The surface this binder covers belongs to a TumE family protein from Halorussus, the toxin side of a toxin-antitoxin system. It is a mixed patch: strands offer acidic, aromatic and small greasy side chains, while a nearby helix adds methionines, a tyrosine and more acid. A binder here has to satisfy charge and grease side by side.

Target sequence: MADEDTLVQYTDEHADGTIERVFIRHTDDEADYPSGWRYSLHYGTKEGETIVRYDNAHEATKGHERHAGEQVTTIDFPGMMELYDRFLTEIDRHRR

Starting binder sequence: MSKRDLGKILTKAQILELMSDREEKRKYAKEMVKLLVEVLKEPGVSKEDKILVKGYVHEVYYYLIEEGEFDKVPEETRRDAIEAVREYIRIVQ

Predicted complex (target, then binder):
Amino acid sequence: MADEDTLVQYTDEHADGTIERVFIRHTDDEADYPSGWRYSLHYGTKEGETIVRYDNAHEATKGHERHAGEQVTTIDFPGMMELYDRFLTEIDRHRR
Amino acid sequence: MSKRDLGKILTKAQILELMSDREEKRKYAKEMVKLLVEVLKEPGVSKEDKILVKGYVHEVYYYLIEEGEFDKVPEETRRDAIEAVREYIRIVQ
Repeated sequence: MADEDTLVQYTDEHADGTIERVFIRHTDDEADYPSGWRYSLHYGTKEGETIVRYDNAHEATKGHERHAGEQVTTIDFPGMMELYDRFLTEIDRHRR
Repeated sequence: MSKRDLGKILTKAQILELMSDREEKRKYAKEMVKLLVEVLKEPGVSKEDKILVKGYVHEVYYYLIEEGEFDKVPEETRRDAIEAVREYIRIVQ
């Protein structure tokens, strides 16, 4: 009965073996997700190492996070469209 | 245009569909219709992919009409969108 909660979901393997994994859904769970979004934007190695990840799994307590290697920072959420563009730009910069 | 580049544009169209904030959705719908009609002008986009893109133009176009926002789109883009919608309708009938 309950359907997939993720409306945008894909995995894209780049020619150099790095992996882009994205899921994005809208949610009415305002208590856990004040932004109205649940997302994970991941770019990393095929061995599982994170190069950059944007994640709001714990938005209500930790906000919106950017992971780069071992660094974790809290960001101001610019909106889902702008965050996705930022993520794509970072992938392009990394692969150049 | 690569398949990956096209895929990212279509992902943005899907993000737009998910938006609930009216002002945000109106803003990005106007930007999205421009992006989609520009894809139709790109070299290297297959005929099949152009049909898919025209389908997205059709959806965004009617959203902009329903919201009274289409007249705020630049004239050249409006003309391109109307043509794409007409072509799409002929294809799917």

The binder is a small helical protein of 93 residues, and its first helix does most of the work. In the starting model, Arg4 and Lys8 pair with the target's Asp12, Lys8 also reaches Glu20, and Lys12 pairs with Asp85. Ile15 sits among the target's Ile24, Met80, Met81 and Tyr84, and Leu18 rests on Trp37. From the second helix, Tyr28 leans on Met81. All of this, structures and binding changes alike, is computed, not measured, and whether any of these designs really binds is unknown.

Each variant below is compared with the baseline, meaning the best design so far.

Problem: Near the end of helix 1, Leu18 packs on the target's Trp37, and Met19, in the loop that follows, touches Trp37 and Met81. The variant puts glutamate in place of Leu18 and valine in place of Met19. Does this pair of changes hurt the binder's predicted binding?

Solution: No, predicted binding is essentially unchanged, and the baseline stays as it was. Glu18 hydrogen-bonds to Thr6 and packs on Thr6, His26 and Trp37, while Val19 keeps only slight contact. Ser20 loses its hydrogen bond to His26. New polar contacts may roughly offset what the smaller valine gives up.

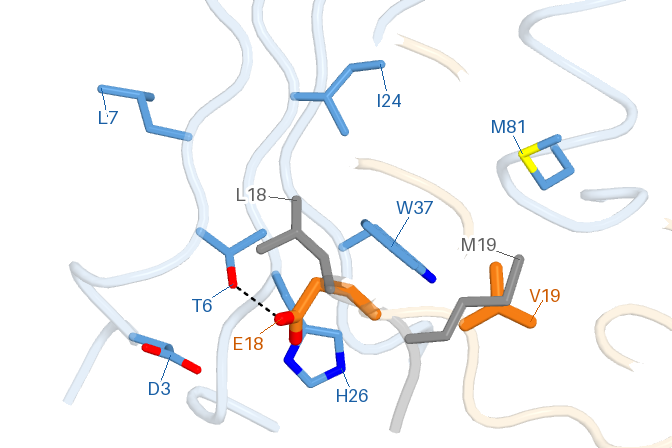
Glutamate at 18 and valine at 19 in orange, the old leucine and methionine in gray, and target residues including Thr6, His26 and Trp37 in blue. Dashes in these pictures mark polar contacts in a single prediction; the description keeps to bonds found in a majority of the models.

Problem: Back to Leu18 and its contact with Trp37. This variant has methionine in place of Leu18 and isoleucine in place of Val57, a helix 3 residue with no steady contact with the target. I would like to ask, if you don't mind, whether this is bad news for predicted binding.

Solution: No, it's good news: the variant is predicted to bind better. Met18 packs on Thr6 and Arg25 as well as Trp37, and Thr11 now packs on Val8. Methionine's longer, flexible side chain probably helps it reach more of the surface. Ile57 still touches nothing on the target, so its share is unclear. Both changes carry forward into the new baseline.

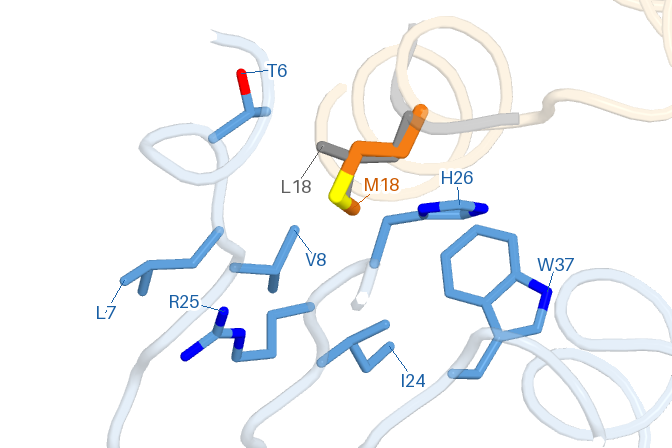
Methionine in place of Leu18, near the target's Thr6, Arg25 and Trp37.

Problem: Arg4, early in helix 1, forms a salt bridge with the target's Asp12 and packs on His14. Take alanine in place of Arg4 and, together with it, proline in place of Met19, which packs on Trp37 and Met81. How would you label this variant for predicted binding: gain, loss or neutral?

Solution: Loss, and a large one by prediction. Ala4 only grazes Asp12, and Pro19 packs on His26 instead. Ser20 loses its hydrogen bond to His26, though Tyr28 gains one to Glu82. Alanine has no charge to offer Asp12, which likely contributes, but the proline could matter too. The baseline stands.

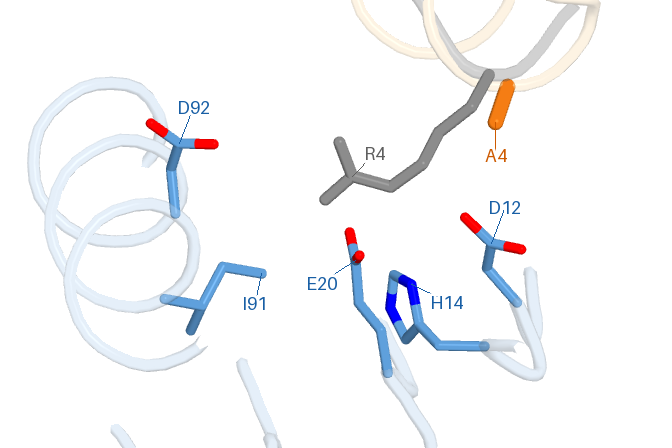
Alanine in place of Arg4, near the target's Asp12 and His14.

Problem: Lys8 hydrogen-bonds to the target's Tyr10, forms salt bridges with Asp12 and Glu20, and packs on Leu88. Two turns along the helix, Ile15 packs on Ile24, Met80, Met81 and Tyr84. Gain, loss or no change from phenylalanine in place of Lys8 plus tryptophan in place of Ile15?

Solution: A large predicted loss. The model no longer places the binder on the target with any confidence, so there are no new contacts to trust. Phenylalanine cannot pair with the acids, and tryptophan is much bulkier than isoleucine; either could be to blame. The baseline is kept.

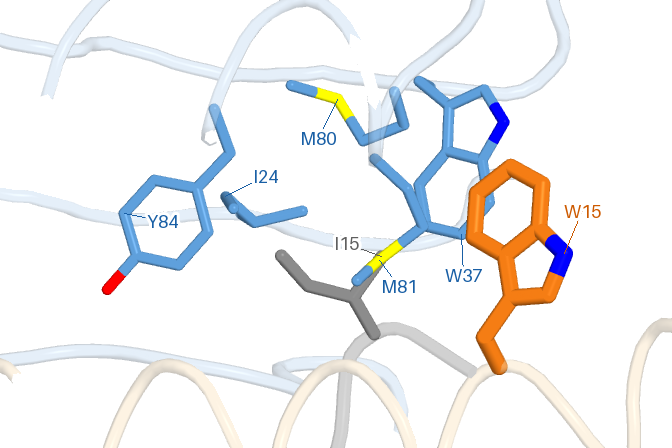
Tryptophan in place of Ile15, near the target's Ile24, Met80, Met81 and Tyr84.

Problem: Arg4 is tried again, now with histidine in its place, giving up the salt bridge to Asp12 and the packing on His14. Valine also goes in place of Thr11, which packs on the target's Val8 and Tyr84. What is the predicted consequence for binding?

Solution: Decline. His4 finds no steady partner on the target, while Val11 keeps its contacts and adds Tyr10. The predicted loss is clear though not among the largest, and the missing charge pair at position 4 is a likely reason. The baseline does not move.

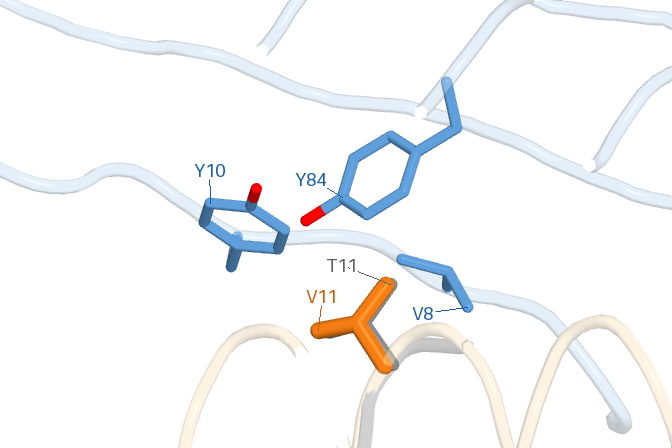
Valine in place of Thr11, near the target's Val8, Tyr10 and Tyr84.

Problem: Lys12, midway along helix 1, packs on the target's Met81 and Tyr84 and forms a salt bridge with Asp85. Met18 packs on Thr6, Arg25 and Trp37. With arginine in place of Lys12 and leucine in place of Met18, is the variant predicted to bind the target more strongly?

Solution: No, it appears to bind more weakly. Arg12 reproduces every contact of the lysine. Leu18 keeps Thr6 and Trp37 but loses Arg25, and Thr11 no longer packs on Val8. The shorter reach of leucine is a plausible cause, though the arginine isn't cleared. The baseline remains.

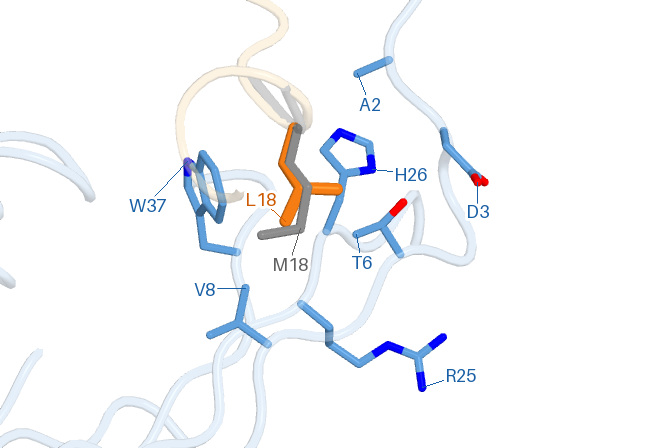
Leucine in place of Met18, near the target's Thr6, Arg25 and Trp37.

Problem: Gln14 packs on the target's Val8, and its neighbor Ile15 on Ile24, Met80, Met81 and Tyr84. Does putting arginine in place of Gln14 and leucine in place of Ile15 hurt predicted binding?

Solution: Yes, it is predicted to hurt binding. Arg14 still packs on Val8 and gains a hydrogen bond to the backbone of Leu7. Leu15, however, loses Met80, and Lys8 drops its salt bridge with Asp12. Leucine is the same size as isoleucine but shaped differently, and may fit this spot less well. The baseline holds.

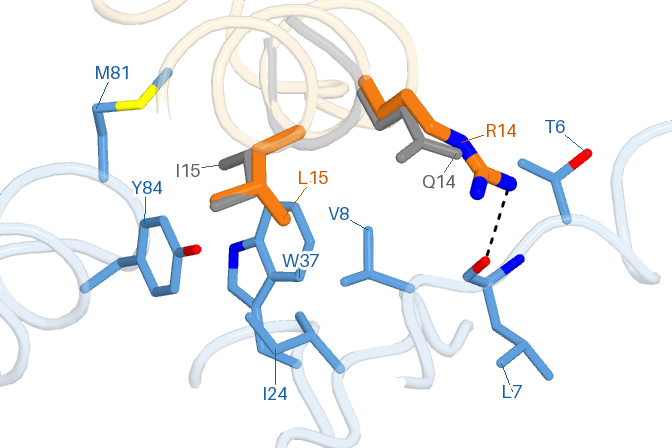
Leucine in place of Ile15 and arginine in place of Gln14, near the target's Leu7, Val8, Ile24 and Tyr84.

Problem: Now Ile15, with its four greasy neighbors Ile24, Met80, Met81 and Tyr84, is cut down to alanine. In the loop after helix 1, phenylalanine goes in place of Ser20, which hydrogen-bonds to the target's His26. Might I ask whether this pair is bad news for predicted binding?

Solution: Yes, very bad news by prediction. No trustworthy placement of the binder comes out, so neither new residue can be assigned contacts. Alanine is too small to fill isoleucine's space, a likely factor, but the bulky phenylalanine was not tested apart from it. The baseline is unchanged.

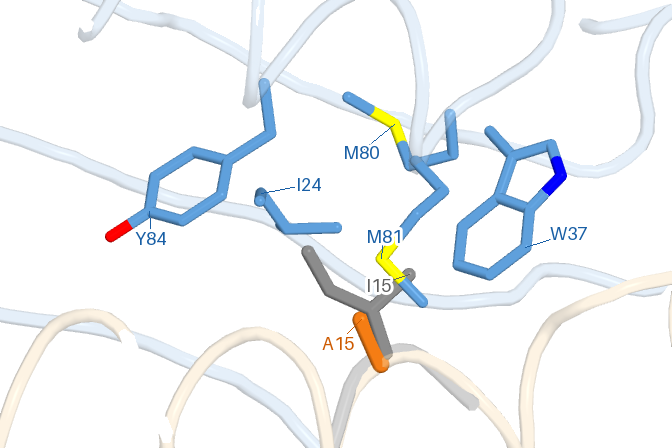
Alanine in place of Ile15, with the variant laid onto the earlier design's pose, near the target's Ile24, Met80, Met81 and Tyr84.

Problem: Threonine goes in place of Ile15, which packs on Ile24, Met80, Met81 and Tyr84. Lysine goes in place of Glu24, a helix 2 residue in slight contact with the target's Gly79 and Met80. Gain, loss or neutral: which label fits the prediction?

Solution: Loss, again large. The binder settles in a shifted pose, where Thr15 only brushes Trp37 and Met81 and Lys24 has no steady contact. Arg4 and Lys8 both lose their salt bridges with Asp12. Threonine is smaller and more polar than isoleucine, so it probably anchors this greasy spot poorly. The baseline stays.

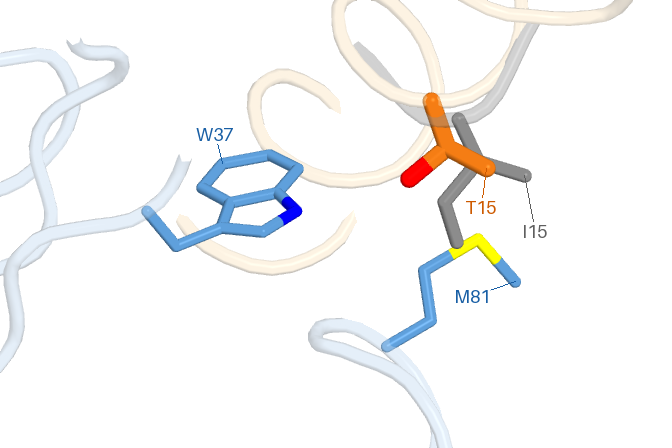
Threonine in place of Ile15, with the old binder laid onto the variant's pose, near the target's Trp37 and Met81.

Problem: Here tyrosine stands in place of Arg4, the partner of the target's Asp12 and His14. Methionine also replaces Leu16, which makes only slight contact with Met81. Does the prediction show a gain, a loss or no change?

Solution: A large loss, as predicted. Tyr4 makes no steady contact with the target, and Met16 touches Met81 as lightly as the leucine did. Tyrosine lacks the positive charge that pairs with Asp12, which is the likeliest reason the contacts offer. The baseline is retained.

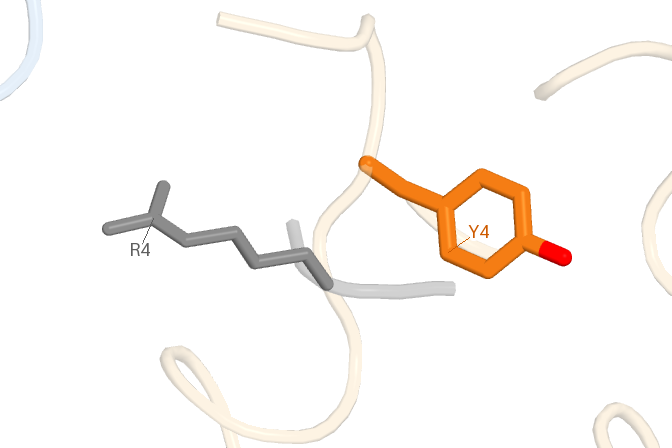
Tyrosine in place of Arg4, with the old binder laid onto the variant's pose and no target residue close enough to be drawn.

Problem: Helix 2 gets two changes: proline in place of Glu24, which lightly touches the target's Gly79 and Met80, and aspartate in place of Tyr28, which packs on Met81. How would you sum up the predicted effect on binding?

Solution: Decline, and a steep one. Asp28 still packs on Met81, but Pro24 has no steady contact, and Ser20 loses its hydrogen bond to His26. Proline tends to disrupt helices, so it may disturb the binder itself, though the aspartate could also contribute. The baseline carries on.

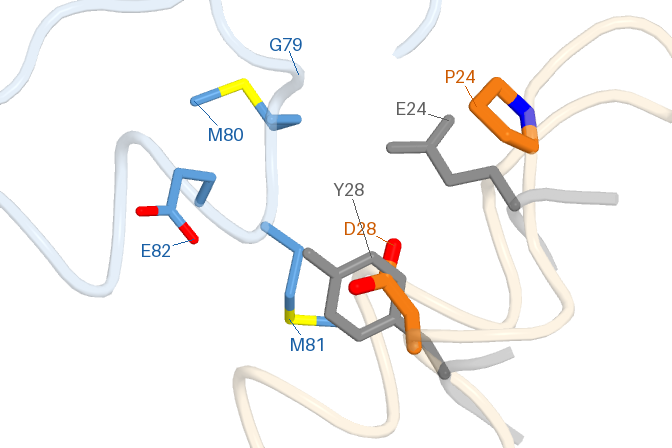
Aspartate in place of Tyr28 and proline in place of Glu24, near the target's Gly79, Met80, Met81 and Glu82.

Problem: Serine in place of Lys12 removes the residue that packs on Met81 and Tyr84 and pairs with the target's Asp85. Arginine in place of Ile15 puts a charge among Ile24, Met80, Met81 and Tyr84. Is this variant expected to bind more strongly?

Solution: No, it is expected to bind far more weakly, with no reliable placement on the target. Burying a charge among greasy side chains is usually costly, and serine cannot replace lysine's charge. The two effects can't be separated here. The baseline survives.

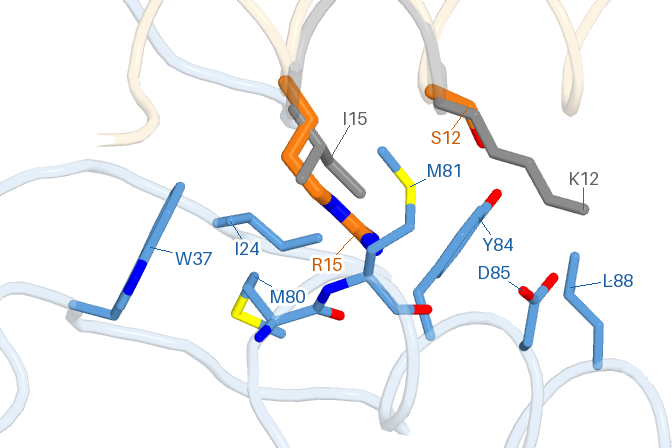
Arginine in place of Ile15 and serine in place of Lys12, with the variant laid onto the earlier design's pose, near the target's Met81, Tyr84 and Asp85.

Problem: Lys12 comes up again, this time with glutamate in its place, reversing the charge that faces the target's Asp85. Alongside it, arginine replaces Tyr28, which packs on Met81. Do these changes hurt predicted binding?

Solution: Yes, badly, according to the model, which again finds no dependable placement. Glutamate near Asp85 would set like charges against each other, a reasonable explanation, but the arginine at 28 came along and its part is unknown. The baseline stands as before.

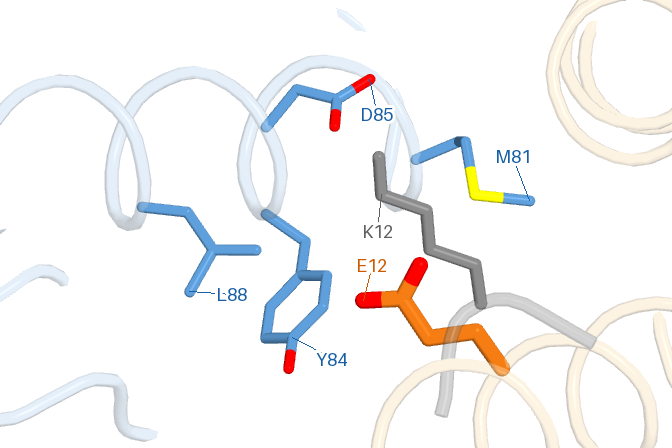
Glutamate in place of Lys12, with the variant laid onto the earlier design's pose, near the target's Met81, Tyr84 and Asp85.

Problem: Valine goes in place of Thr11, which packs on the target's Val8 and Tyr84, and another valine in place of Tyr28, which packs on Met81. Would you call this bad news for predicted binding?

Solution: Yes, bad news, of moderate size. Val11 adds Tyr10 to its contacts, and Val28 still packs on Met81, but Met19 loses its own packing there. Valine is much smaller than tyrosine, which may leave Met81 less well covered. The baseline is not replaced.

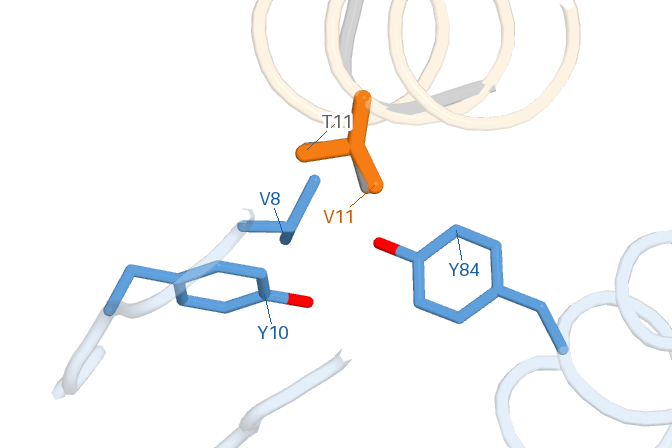
Valine in place of Thr11, near the target's Val8, Tyr10 and Tyr84.

Problem: Leucine goes into two places at once: Arg4, which pairs with Asp12 and packs on His14, and Ile15, which packs on the target's Ile24, Met80, Met81 and Tyr84. What label does the prediction earn: gain, loss or neutral?

Solution: Loss, a large one in the model. Leu4 has no steady contact, and Leu15 misses Met80. Thr11 loses Val8, while Gln14 gains a hydrogen bond to the backbone of Leu7. An uncharged leucine cannot pair with Asp12, which probably accounts for part of the drop. The baseline persists.

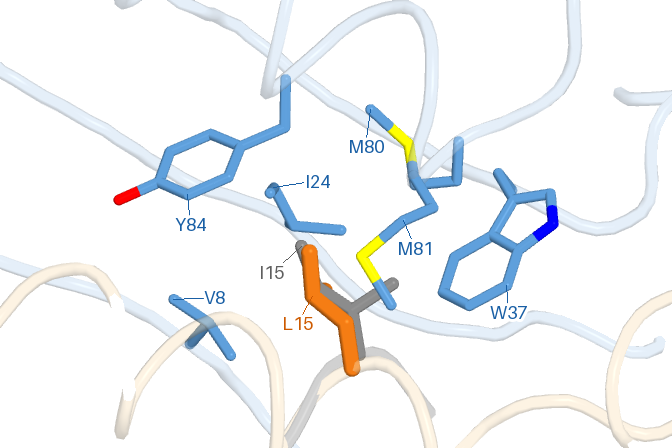
Leucine in place of Ile15, near the target's Ile24, Met80, Met81 and Tyr84.

Problem: Two histidines arrive together. One replaces Lys8, which hydrogen-bonds to the target's Tyr10, pairs with Asp12 and Glu20, and packs on Leu88. The other replaces Tyr28, which packs on Met81. Is the predicted result a gain, a loss or no change?

Solution: A gain. His8 gives up Tyr10 and Asp12 but hydrogen-bonds to Glu20 and packs on Glu20 and Leu88. His28 keeps Met81 and adds a hydrogen bond to Glu82. Histidine combines a flat ring with polar edges, which may suit spots where acid and grease meet. Which change matters more is unknown. Both join methionine at 18 and isoleucine at 57 in the new baseline.

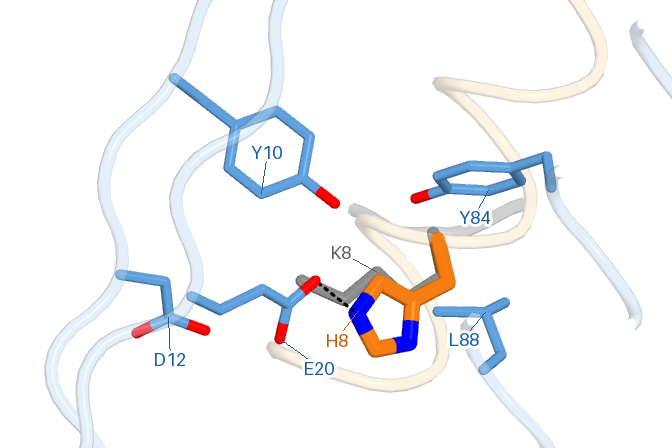
Histidine in place of Lys8, near the target's Tyr10, Asp12, Glu20 and Leu88.

Problem: Two tyrosines are next. One replaces Lys12, which packs on Met81 and Tyr84 and pairs with the target's Asp85; the other replaces Met18, which now packs on Thr6, Val8, Arg25 and Trp37. What verdict describes the predicted consequence?

Solution: Decline, a large one. Tyr12 keeps its neighbors and hydrogen-bonds to Asp85, and Tyr18 packs on Leu7, His26 and Trp37. But the pose shifts, and Arg4 trades Asp12 for Asp85. Tyrosine is bulkier and more rigid than either residue it replaces, which could force that shift. The baseline keeps its place.

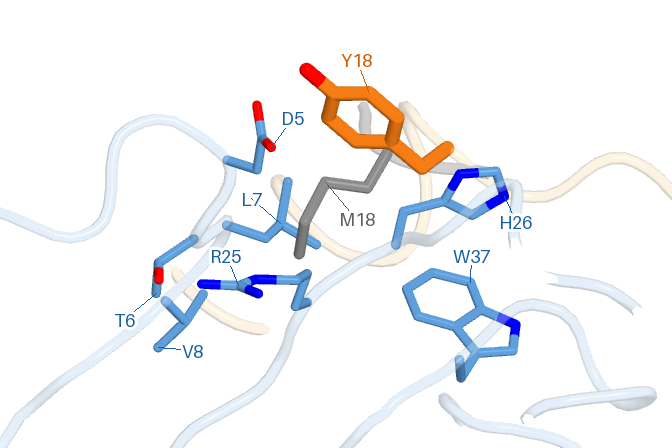
Tyrosine in place of Met18, near the target's Thr6, Leu7, His26 and Trp37.

Problem: Serine goes in place of Thr11, which packs on the target's Val8 and Tyr84, and arginine in place of Gln14, which packs on Val8. Is this variant predicted to bind more strongly?

Solution: No, it appears comparable. Ser11 keeps both contacts. Arg14 swaps its packing on Val8 for a hydrogen bond to the backbone of Leu7, and His8 no longer packs on Glu20. Small gains and losses may simply cancel. The baseline is unchanged.

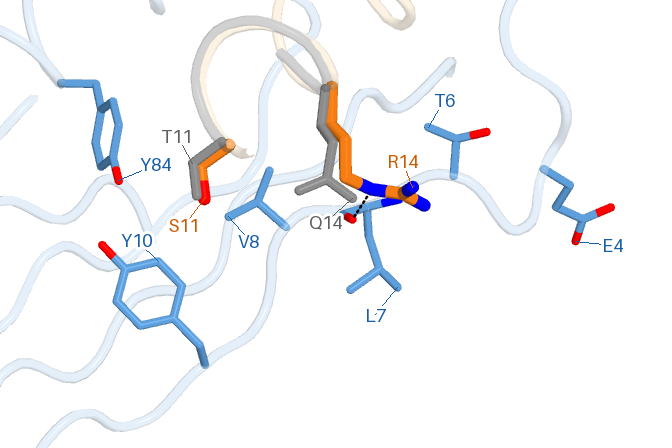
Serine in place of Thr11 and arginine in place of Gln14, near the target's Leu7, Val8 and Tyr84.

That leaves the baseline with two histidines as the best design overall. It differs from the start by histidine at 8, methionine at 18, histidine at 28 and isoleucine at 57, and is predicted to bind far better than the start.

Final binder sequence: MSKRDLGHILTKAQILEMMSDREEKRKHAKEMVKLLVEVLKEPGVSKEDKILVKGYIHEVYYYLIEEGEFDKVPEETRRDAIEAVREYIRIVQ

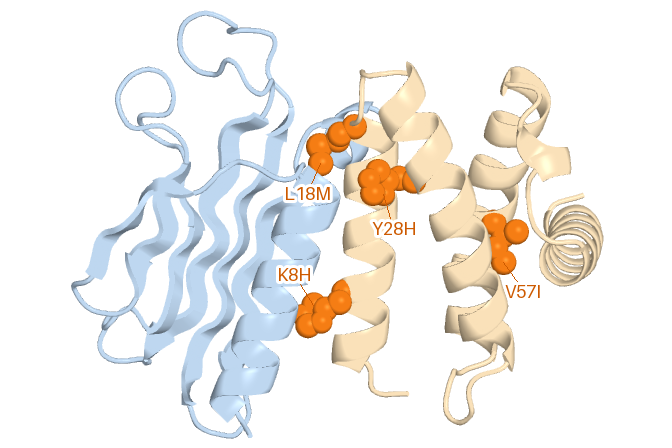
The whole final complex, target in pale blue and binder in pale orange, with the side chains that differ from the start as orange spheres.

So what does this target want from a binder? The predictions favor a first helix that alternates charge and grease. Position 4 wants arginine for Asp12: alanine, histidine, tyrosine and leucine all sit in weaker variants. Position 12 wants a positive charge near Asp85. Serine, glutamate and tyrosine there all accompany large losses, and even arginine comes with a loss, though leucine at 18 arrived with it.

Position 15 looks strictest. Isoleucine fits among Ile24, Met80, Met81 and Tyr84, and every variant that replaces it, whether with something larger, smaller, polar, charged or merely reshaped, is predicted to be weaker. Position 18 favors a long, flexible, greasy side chain, with methionine the best seen. Positions 8 and 28 favor histidine, close to Glu20 and Glu82. Positions 11 and 14 seem more forgiving, since serine and arginine there together change little.

What to avoid, as far as the predictions go, is losing positive charge opposite the target's acids, putting charge or the wrong bulk at position 15, and placing proline in helix 2. Because changes always came in pairs, these lessons rest on patterns across variants, and testing each change alone would be the natural way to firm them up.